# Mutating a minibinder against a bacterial HTH LytTR-type domain-containing protein

Target: MKVECKISADYKEPYAVLYINRMTPAVTEIISMLEKEDTVSLTLIATKERKTYFIKPEDISLVRTEGREIVCYDKLKNRYLVDKPLYELENILDTHFVRISKSTIVNINQICHVEASFNGTMELVMKNGVTDYISRSFRKGFKERLGLK

Starting binder: SNNRVDVFISDKGEVLVIMEIKENMSKKILEFPIKVLMALFVVTPDNPKLQKELIDLIEKIQKILRKQ

This is the structural model for those sequences.
């Protein structure tokens, strides 16, 4: 019987090995990006003006259908196109997001305030100034998620 | 190993990435390959074929993370 013992730290940090012929500005930028302490696991991939952007969930204000498009507004009110339907986005986005209608998912942390409407809907105002309505069938679930009565 | 990503970049800008992705990997271990792929995307604006492959891989790893 042979017994081997491996003694090492239980938690290893992930790392990259770059195999390059020389240091270039591109390589320097890669190293800089990898050394940042940030979380990228649920970054939303979106487009604006034919460029691809990676949007952190905490920077998302809301996603919604506008005409035939699915759009994302960030906390600065920049508008992006998302090539995913709302039901898929509902599964992708974390627990800080709530569906408020058939057309809209909002980030709870980006809500400014809510106002009641006469016809049984509630107007939602986001911190970035974008507005939408909470439809009657979604009102109960919205209130429960926010801890409202 | 499951905490390492190897990246080869030639003088001509050819890129090869070697990584191990398993569904039972921790969030911390799976997030790092995403960072590497995003960094490569940012520095390769003139290579749309590579950029599409990078995005497809990022989304595949993100799908694994969502199942955890």
């Amino acid at each position: 019987m042979k017994v081997e013992c491996k003694i090492s730290a239980d938690y290893k940090e992930p790392y990259a090995v770059l195999y390059i012929n020389r240091m270039t500005p591109a390589v320097t930028e890669i190293i800089s990006m990898l050394e940042k302490e940030d979380t990228v696991s649920l970054t939303l991939i979106a487009t604006k003006e034919r460029k691809t952007y990676f949007i952190k969930p905490e920077d998302i204000s809301l996603v919604r259908t506008e005409g035939r498009e699915i759009v994302c507004y960030d906390k600065l009110k920049n508008r992006y196109l998302v090539d995913k339907p709302l039901y898929e986005l509902e599964n992708i986005l974390d627990t800080h997001f709530v569906r408020i209608s058939k057309s809209t998912i909002v980030n709870i942390n980006q809500i400014c305030h809510v106002e009641a409407s006469f016809n049984g809907t509630m107007e939602l105002v986001m911190k970035n100034g974008v507005t939408d309505y909470i439809s009657r069938s979604f009102r109960k679930g919205f209130k429960e998620r926010l801890g409202l009565k | 190993s499951n905490n390492r990503v190897d990246v080869f970049i030639s003088d001509k800008g050819e890129v090869l990435v070697i990584m191990e992705i398993k569904e039972n990997m921790s969030k911390k271990i799976l997030e790092f390959p995403i960072k590497v792929l995003m960094a490569l995307f940012v520095v390769t604006p003139d290579n749309p074929k590579l950029q599409k492959e990078l995005i497809d891989l990022i989304e595949k790893i993100q799908k694994i993370l969502r199942k955890q």

All structures and outcomes here are computer predictions, not laboratory measurements.

## Phenylalanine 8 to tyrosine, isoleucine 29 to valine

Phe8, on the binder's first strand, lies against target Tyr19, while Ile29, in its first helix, grazes target Lys12. How does this mutant compare with the starting design?

Predicted affinity increases, and the mutant becomes the parent for further changes. Tyr8 keeps the aromatic contact with Tyr19, and Val29 brushes target Pro14. These similar contacts do not explain the gain.

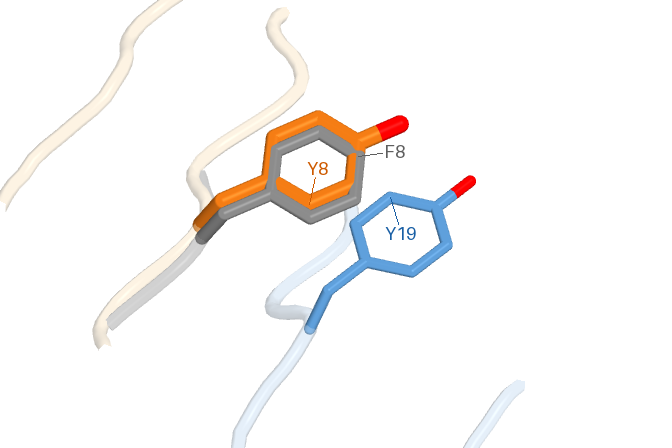
Phenylalanine 8 to tyrosine beside target Tyr19, with the old side chain gray, the new one orange and target residues blue. Here and below, any dashes link polar atoms that lie close in one sampled model; the text counts only contacts that most of the models share.

## Aspartate 6 to asparagine, aspartate 11 to asparagine, valine 36 to glutamate, glutamate 59 to glutamine

Binder Asp6 hydrogen-bonds to target Tyr19, Val36 touches target Leu34, and Asp11 and Glu59 form salt bridges with target Arg22 and Lys84, respectively. What follows from rearranging the charges?

Predicted affinity decreases sharply, and no reliable complex emerges. Neutral amides cannot form salt bridges, and glutamate is a poor neighbor for leucine, so several mutations could be responsible.

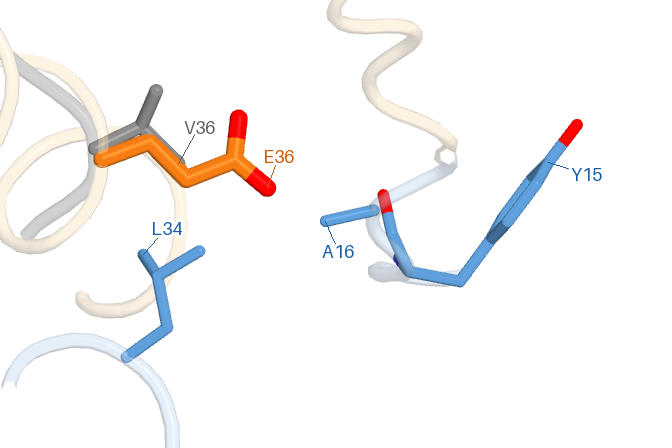
Valine 36 to glutamate, with target Tyr15, Ala16 and Leu34.

## Aspartate 6 to glutamate, aspartate 11 to asparagine, lysine 35 to serine, arginine 66 to phenylalanine

Besides the binder's two aspartates, this mutant alters Lys35, which pairs with target Asp38 and hydrogen-bonds to the backbone of target Leu34 and Lys36, and Arg66, which rests on target Ile92. What happens?

There is a large decrease in predicted affinity, with no trustworthy pose. Serine lacks lysine's reach and charge, and Asn11 again forfeits a salt bridge; either may matter.

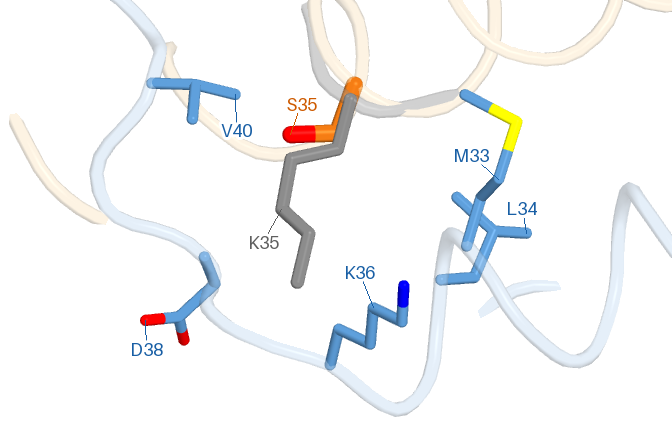
Lysine 35 to serine, with target Leu34, Lys36 and Asp38.

## Proline 33 to lysine, valine 42 to lysine

In the binder's first helix, Pro33 has no steady target contact and Val42 touches target Met33. What do two lysines do here?

Predicted affinity is essentially unchanged, so the parent stays. Lys33 makes no lasting contact, and Lys42 still meets Met33, its hydrocarbon stem probably standing in for valine.

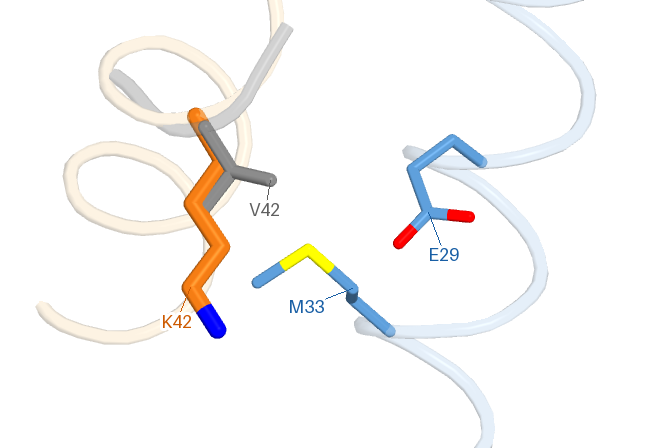
Valine 42 to lysine, with target Glu29 and Met33.

## Valine 42 to isoleucine, isoleucine 55 to phenylalanine

Binder Val42 touches target Met33, and Ile55, in the second helix, contacts target Ile45 and Phe54. How do larger hydrophobic residues fare?

Predicted affinity decreases greatly. Ile42 keeps Met33, but Phe55 retains only Ile45, suggesting that its rigid ring fits poorly beside target Phe54.

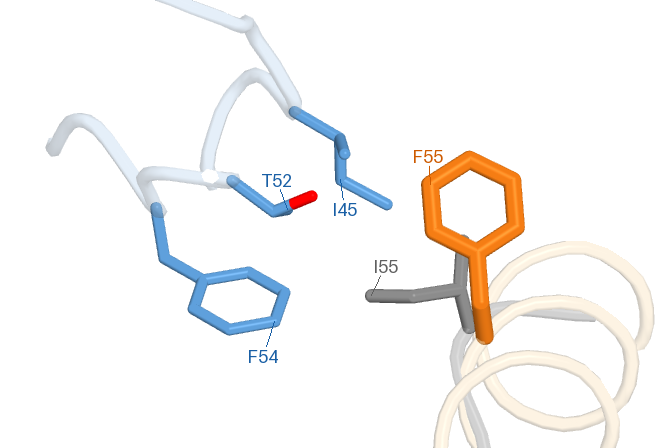
Isoleucine 55 to phenylalanine, with target Ile45, Thr52 and Phe54.

## Valine 7 to isoleucine, phenylalanine 41 to leucine

Binder Val7 pairs its backbone with target Val17 and Tyr19 and touches target Leu18. Binder Phe41 lies against target Thr52 and Phe54. What do these substitutions bring?

Predicted affinity decreases. Ile7 preserves its contacts, but Leu41 loses target Phe54, as do binder Ile55 and Ile58. The ring at position 41 may hold this hydrophobic cluster together.

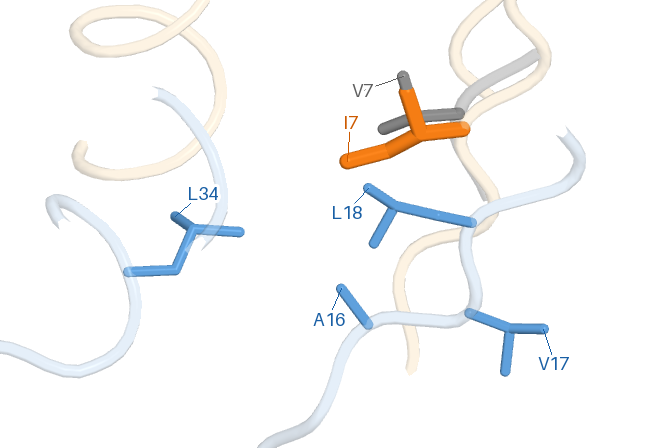
Valine 7 to isoleucine, with target Val17 and Leu18.

## Asparagine 3 to proline, glutamate 31 to alanine

Just before the binder's first strand, Asn3 hydrogen-bonds to the backbone of target Lys12 and Tyr15. Binder Glu31 hydrogen-bonds to target Ser41. Which way does this pair go?

A steep decrease in predicted affinity follows. Pro3 touches target Pro14 and Ala31 still touches Ser41, but those hydrogen bonds vanish. Proline has no backbone NH, which may weaken the start of the strand pairing.

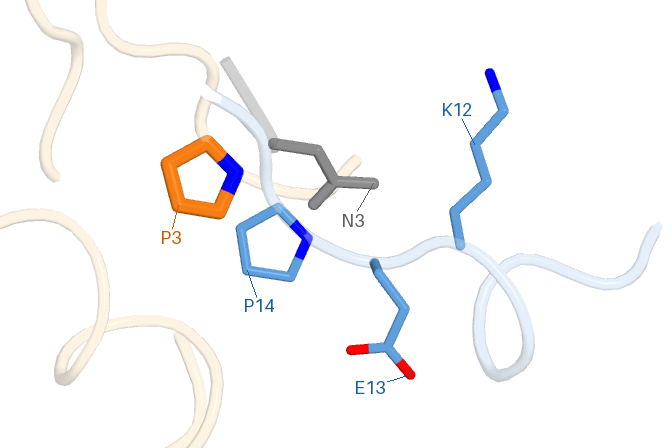
Asparagine 3 to proline, with target Lys12, Glu13 and Pro14.

## Glutamate 31 to lysine, isoleucine 55 to valine

Binder Glu31 bonds to target Ser41, and Ile55 meets target Ile45 and Phe54. What comes of reversing one charge and shortening the other side chain?

Predicted affinity increases, making this the new parent. Lys31 hydrogen-bonds to the backbone of target Val40, while Val55 keeps both partners and adds target Thr52. Binder Gln62 and Leu65 now reach target Leu42. The smaller valine may let the second helix settle, though either mutation could supply the gain.

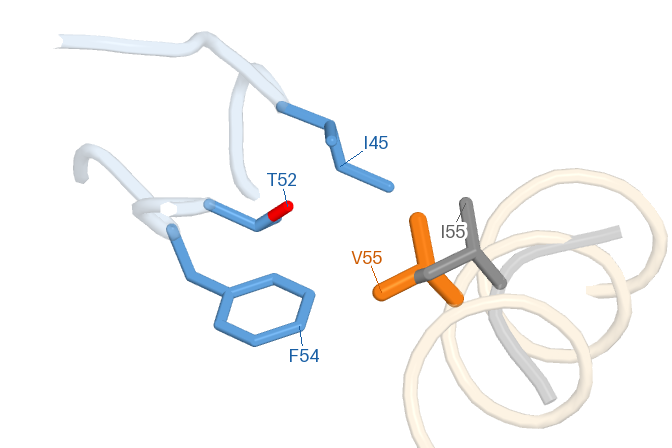
Isoleucine 55 to valine, with target Ile45, Thr52 and Phe54.

## Serine 1 to threonine, valine 7 to isoleucine, isoleucine 34 to leucine, valine 36 to isoleucine

Binder Ser1 has no steady contact, while Val7, Ile34 and Val36 touch target Leu18, Val40 and Leu34, respectively. Do four conservative mutations register?

Predicted affinity decreases substantially. The mutated positions keep their partners, but binder Lys35 loses target Val40 and binder Val55 loses target Phe54. Extra bulk may shift the helices.

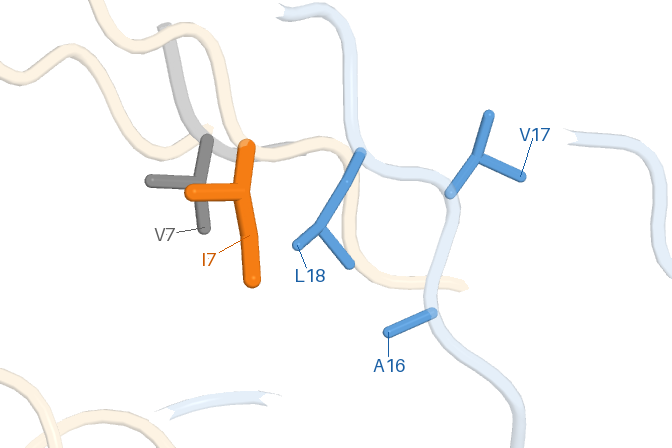
Valine 7 to isoleucine, with target Ala16, Val17 and Leu18.

## Valine 5 to isoleucine, phenylalanine 32 to tyrosine

Binder Val5 pairs its backbone with target Tyr15 and Val17, and Phe32, in the first helix, covers target Pro14, Tyr15 and Ala16. What is the effect of enlarging both?

Predicted affinity decreases heavily, and the complex cannot be placed with confidence. Both face the same stretch of target, which may lack room for an added methyl or hydroxyl.

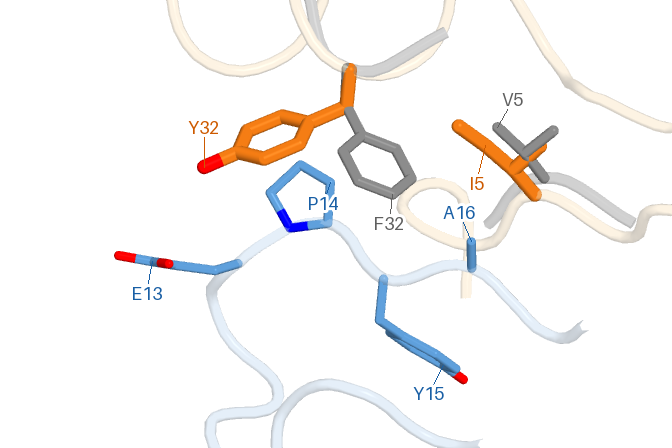
Valine 5 to isoleucine and phenylalanine 32 to tyrosine, with target Pro14, Tyr15 and Ala16.

## Valine 43 to leucine, leucine 65 to tyrosine

Binder Val43 sits against Ala26, Glu29 and Ile30 of a target helix, and Leu65, in the binder's second helix, touches target Leu42. How does the interface respond?

The mutant shows a large decrease in predicted affinity and no dependable pose. Crowding at either site is plausible.

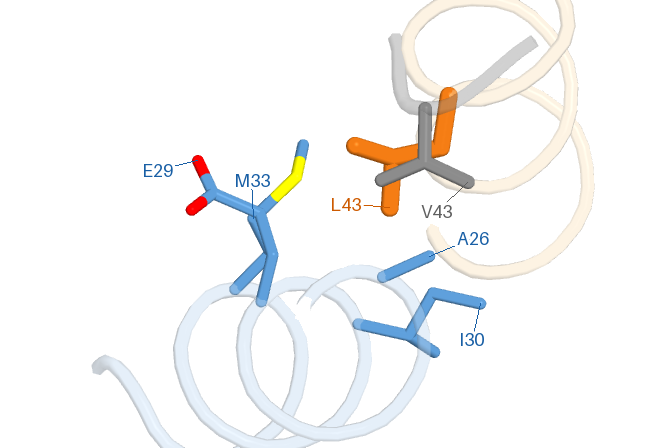
Valine 43 to leucine, with target Ala26, Glu29 and Ile30.

## Isoleucine 18 to proline, proline 33 to lysine, valine 42 to lysine, aspartate 46 to glycine

Binder Pro33 and the loop residues Ile18 and Asp46 have no steady target contact, and Val42 touches target Met33. What happens when the earlier lysines accompany two loop mutations?

Predicted affinity increases, and all four carry into the new parent. Lys42 keeps Met33 and now forms a salt bridge with target Glu29; the others make no steady contact. Since the lysines alone were neutral in an earlier parent, the loop mutations may help by adjusting the binder's shape.

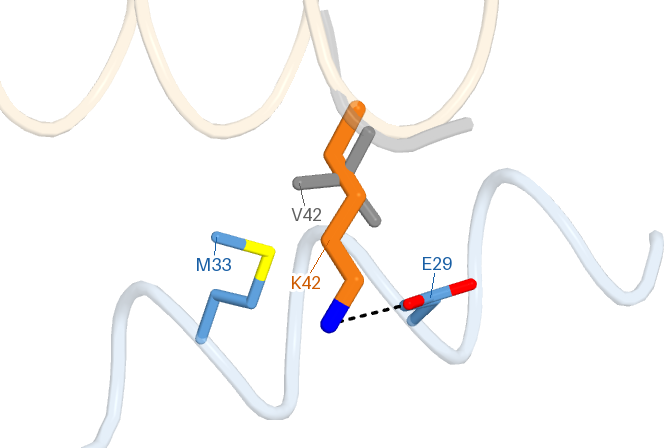
Valine 42 to lysine, with target Glu29 and Met33.

## Valine 36 to isoleucine, leucine 40 to arginine

In the binder's first helix, Val36 touches target Leu34 and Leu40 skims target Ile30. Where does this pair lead?

Predicted affinity decreases strongly. Ile36 keeps Leu34, Arg40 finds no steady partner, and binder Lys35 loses its salt bridge with target Asp38. Added bulk, or charge near a hydrophobic surface, may displace the helix.

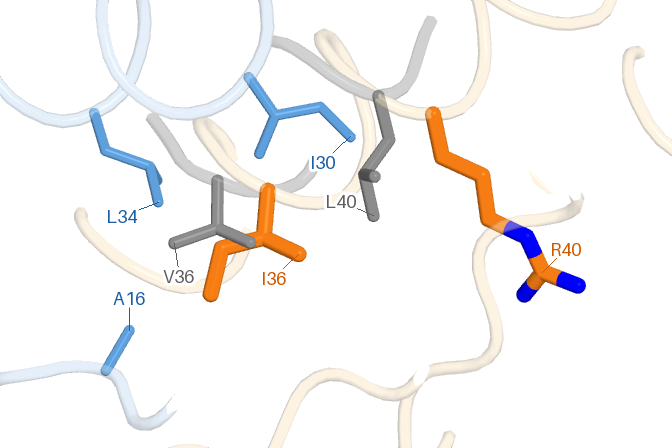
Valine 36 to isoleucine and leucine 40 to arginine, with target Ile30 and Leu34.

## Methionine 38 to glutamine, lysine 42 to isoleucine

Binder Met38 lies on target Phe54, and Lys42 contacts target Glu29 and Met33. What if one becomes polar and the other hydrophobic?

The result is a major decrease in predicted affinity. Gln38 keeps Phe54 and hydrogen-bonds to target Thr43, while binder Gln62 loses a bond to that threonine. Ile42 gives up the salt bridge. That loss, or an amide in the hydrophobic cluster, could be costly.

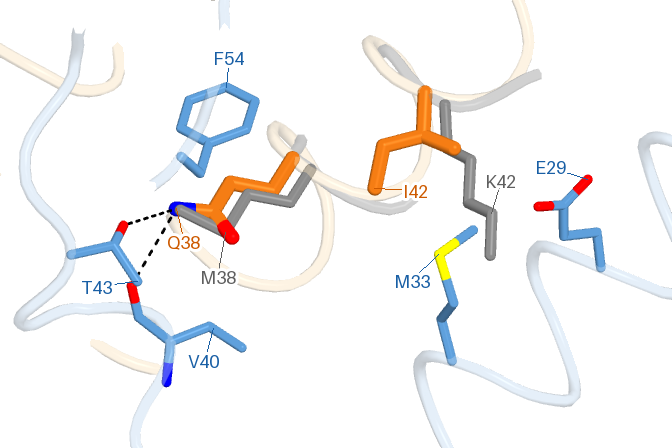
Methionine 38 to glutamine and lysine 42 to isoleucine, with target Glu29, Met33, Thr43 and Phe54.

## Aspartate 6 to serine, isoleucine 9 to valine, serine 10 to isoleucine, lysine 31 to glutamate

On the binder's strand, Asp6 and the Ile9 backbone hydrogen-bond to target Tyr19, Ile9 touches target Ile20, and Ser10 grazes target Asn21. Binder Lys31 now only brushes target Val40. How does this combination fare?

Predicted affinity decreases by a wide margin. Glu31 regains target Ser41, but Ser6 barely reaches the target, and Val9 and Ile10 have no steady contact. This end of the strand appears to come loose.

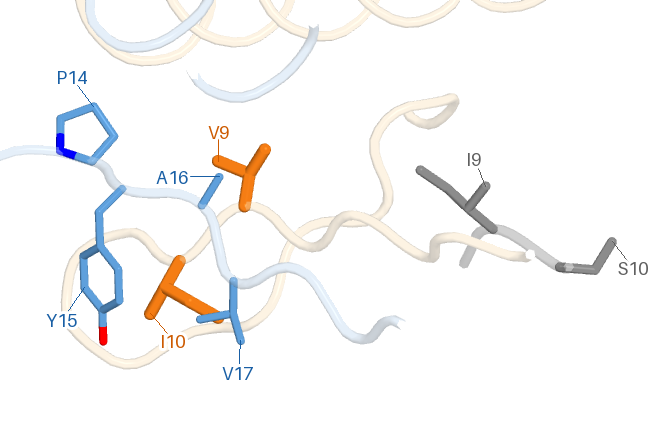
Isoleucine 9 to valine and serine 10 to isoleucine, with the old binder laid onto the new pose and target Pro14 through Val17 shown.

## Valine 5 to isoleucine, valine 36 to isoleucine

Binder Val5 pairs with target Tyr15 and Val17, and Val36 touches target Leu34. What does an extra methylene at each do?

Predicted affinity decreases markedly. Both keep their contacts, yet binder Asp6 and Gln62 lose hydrogen bonds to target Tyr19 and Thr43, respectively. The packing may be too tight for either enlargement to stay a local change.

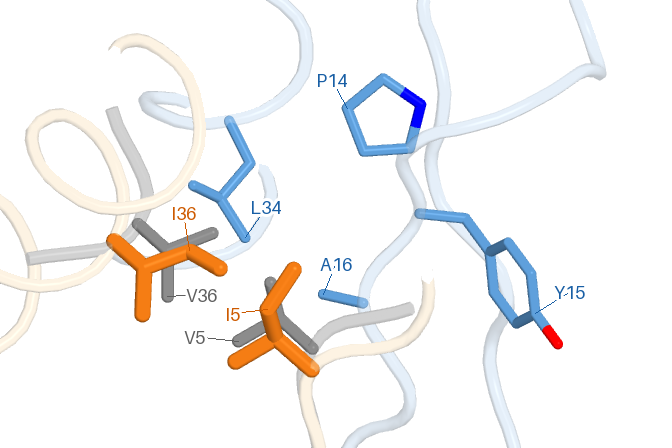
Valine 5 to isoleucine and valine 36 to isoleucine, with target Tyr15, Ala16 and Leu34.

## Lysine 42 to arginine, arginine 66 to methionine

Binder Lys42 contacts target Glu29 and Met33, and Arg66, near the end of the second helix, rests on target Ile92. How do these replacements compare?

Predicted affinity decreases sharply. Arg42 preserves the salt bridge, and Met66 adds target Leu42 and Asn91. Binder Gln62 loses a hydrogen bond to target Thr43, but the contacts hardly account for so large a drop.

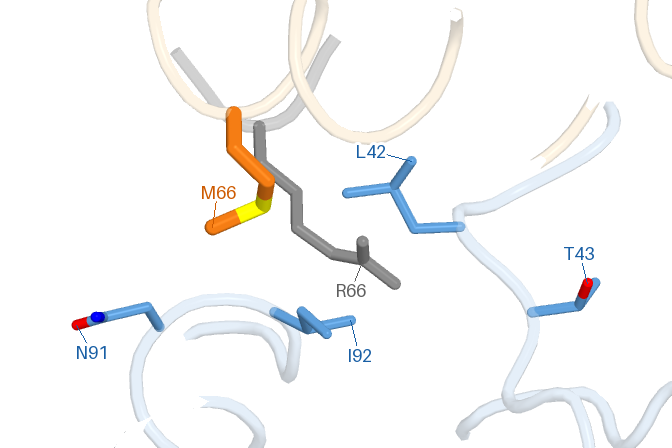
Arginine 66 to methionine, with target Leu42, Asn91 and Ile92.

## Aspartate 6 to glutamate, valine 43 to alanine, isoleucine 58 to valine, arginine 66 to lysine

Binder Asp6 bonds to target Tyr19, Val43 meets target Ala26, Glu29 and Ile30, Ile58 touches target Phe54, and Arg66 touches target Ile92. What is the net effect?

Predicted affinity decreases. Val58 keeps its partner and Lys66 gains a hydrogen bond to the backbone of target Asn91. However, Glu6 loses its hydrogen bond, Ala43 retains only Ile30, and the salt bridge from binder Lys42 disappears. Alanine probably underfills its site.

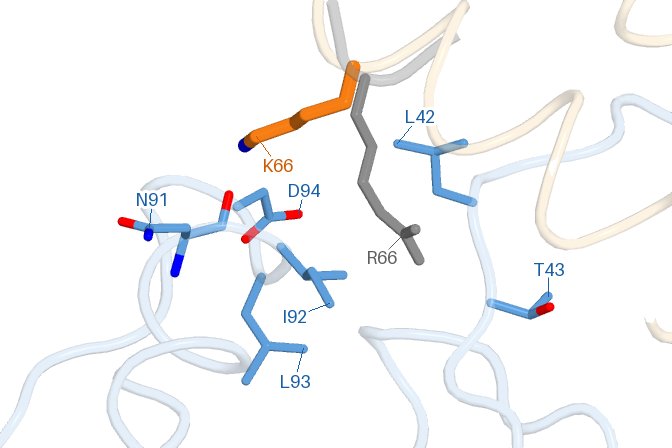
Arginine 66 to lysine, with target Asn91 and Ile92.

## What this target wants from a binder

The best design is the parent that acquired Pro18, Lys33, Lys42 and Gly46 on top of Tyr8, Val29, Lys31 and Val55. Its predicted affinity is far above the starting binder's, and its modelled interface is confident.

Final binder: SNNRVDVYISDKGEVLVPMEIKENMSKKVLKFKIKVLMALFKVTPGNPKLQKELVDLIEKIQKILRKQ

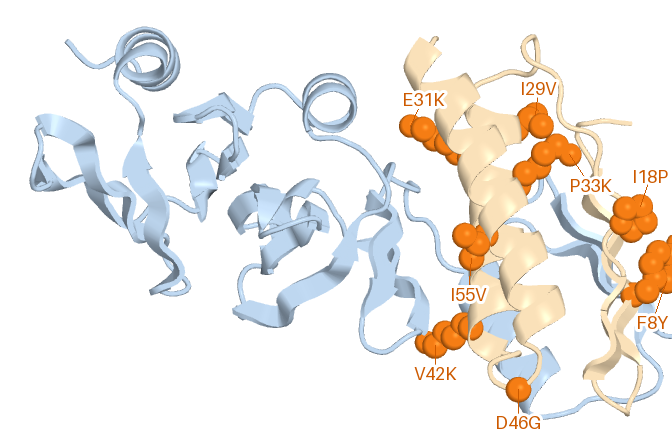
The final complex, with the target pale blue, the binder pale orange and side chains that differ from the start as orange spheres.

Because mutations came in groups, the preferences at single positions are inferences. The predictions favor a binder strand paired with target Tyr15 through Tyr19, with Asn3 leading into it, valines at 5 and 7, a short acid at 6, an aromatic ring at 8 and isoleucine at 9.

On the helices, they favor closely fitted hydrophobic residues: binder Phe32 over target Pro14 through Ala16, Val36 against target Leu34, and Val43 against target Ala26 and Ile30. Binder Met38, Phe41, Val55 and Ile58 surround target Phe54. The favored polar contacts join binder Asp11, Lys35, Lys42 and Glu59 to target Arg22, Asp38, Glu29 and Lys84, respectively, and binder Gln62 to target Thr43.

The predictions argue against stripping those charges, putting proline at binder position 3, or enlarging the binder's valines at 5, 7, 36 and 43, where every mutant carrying a bigger side chain loses predicted affinity.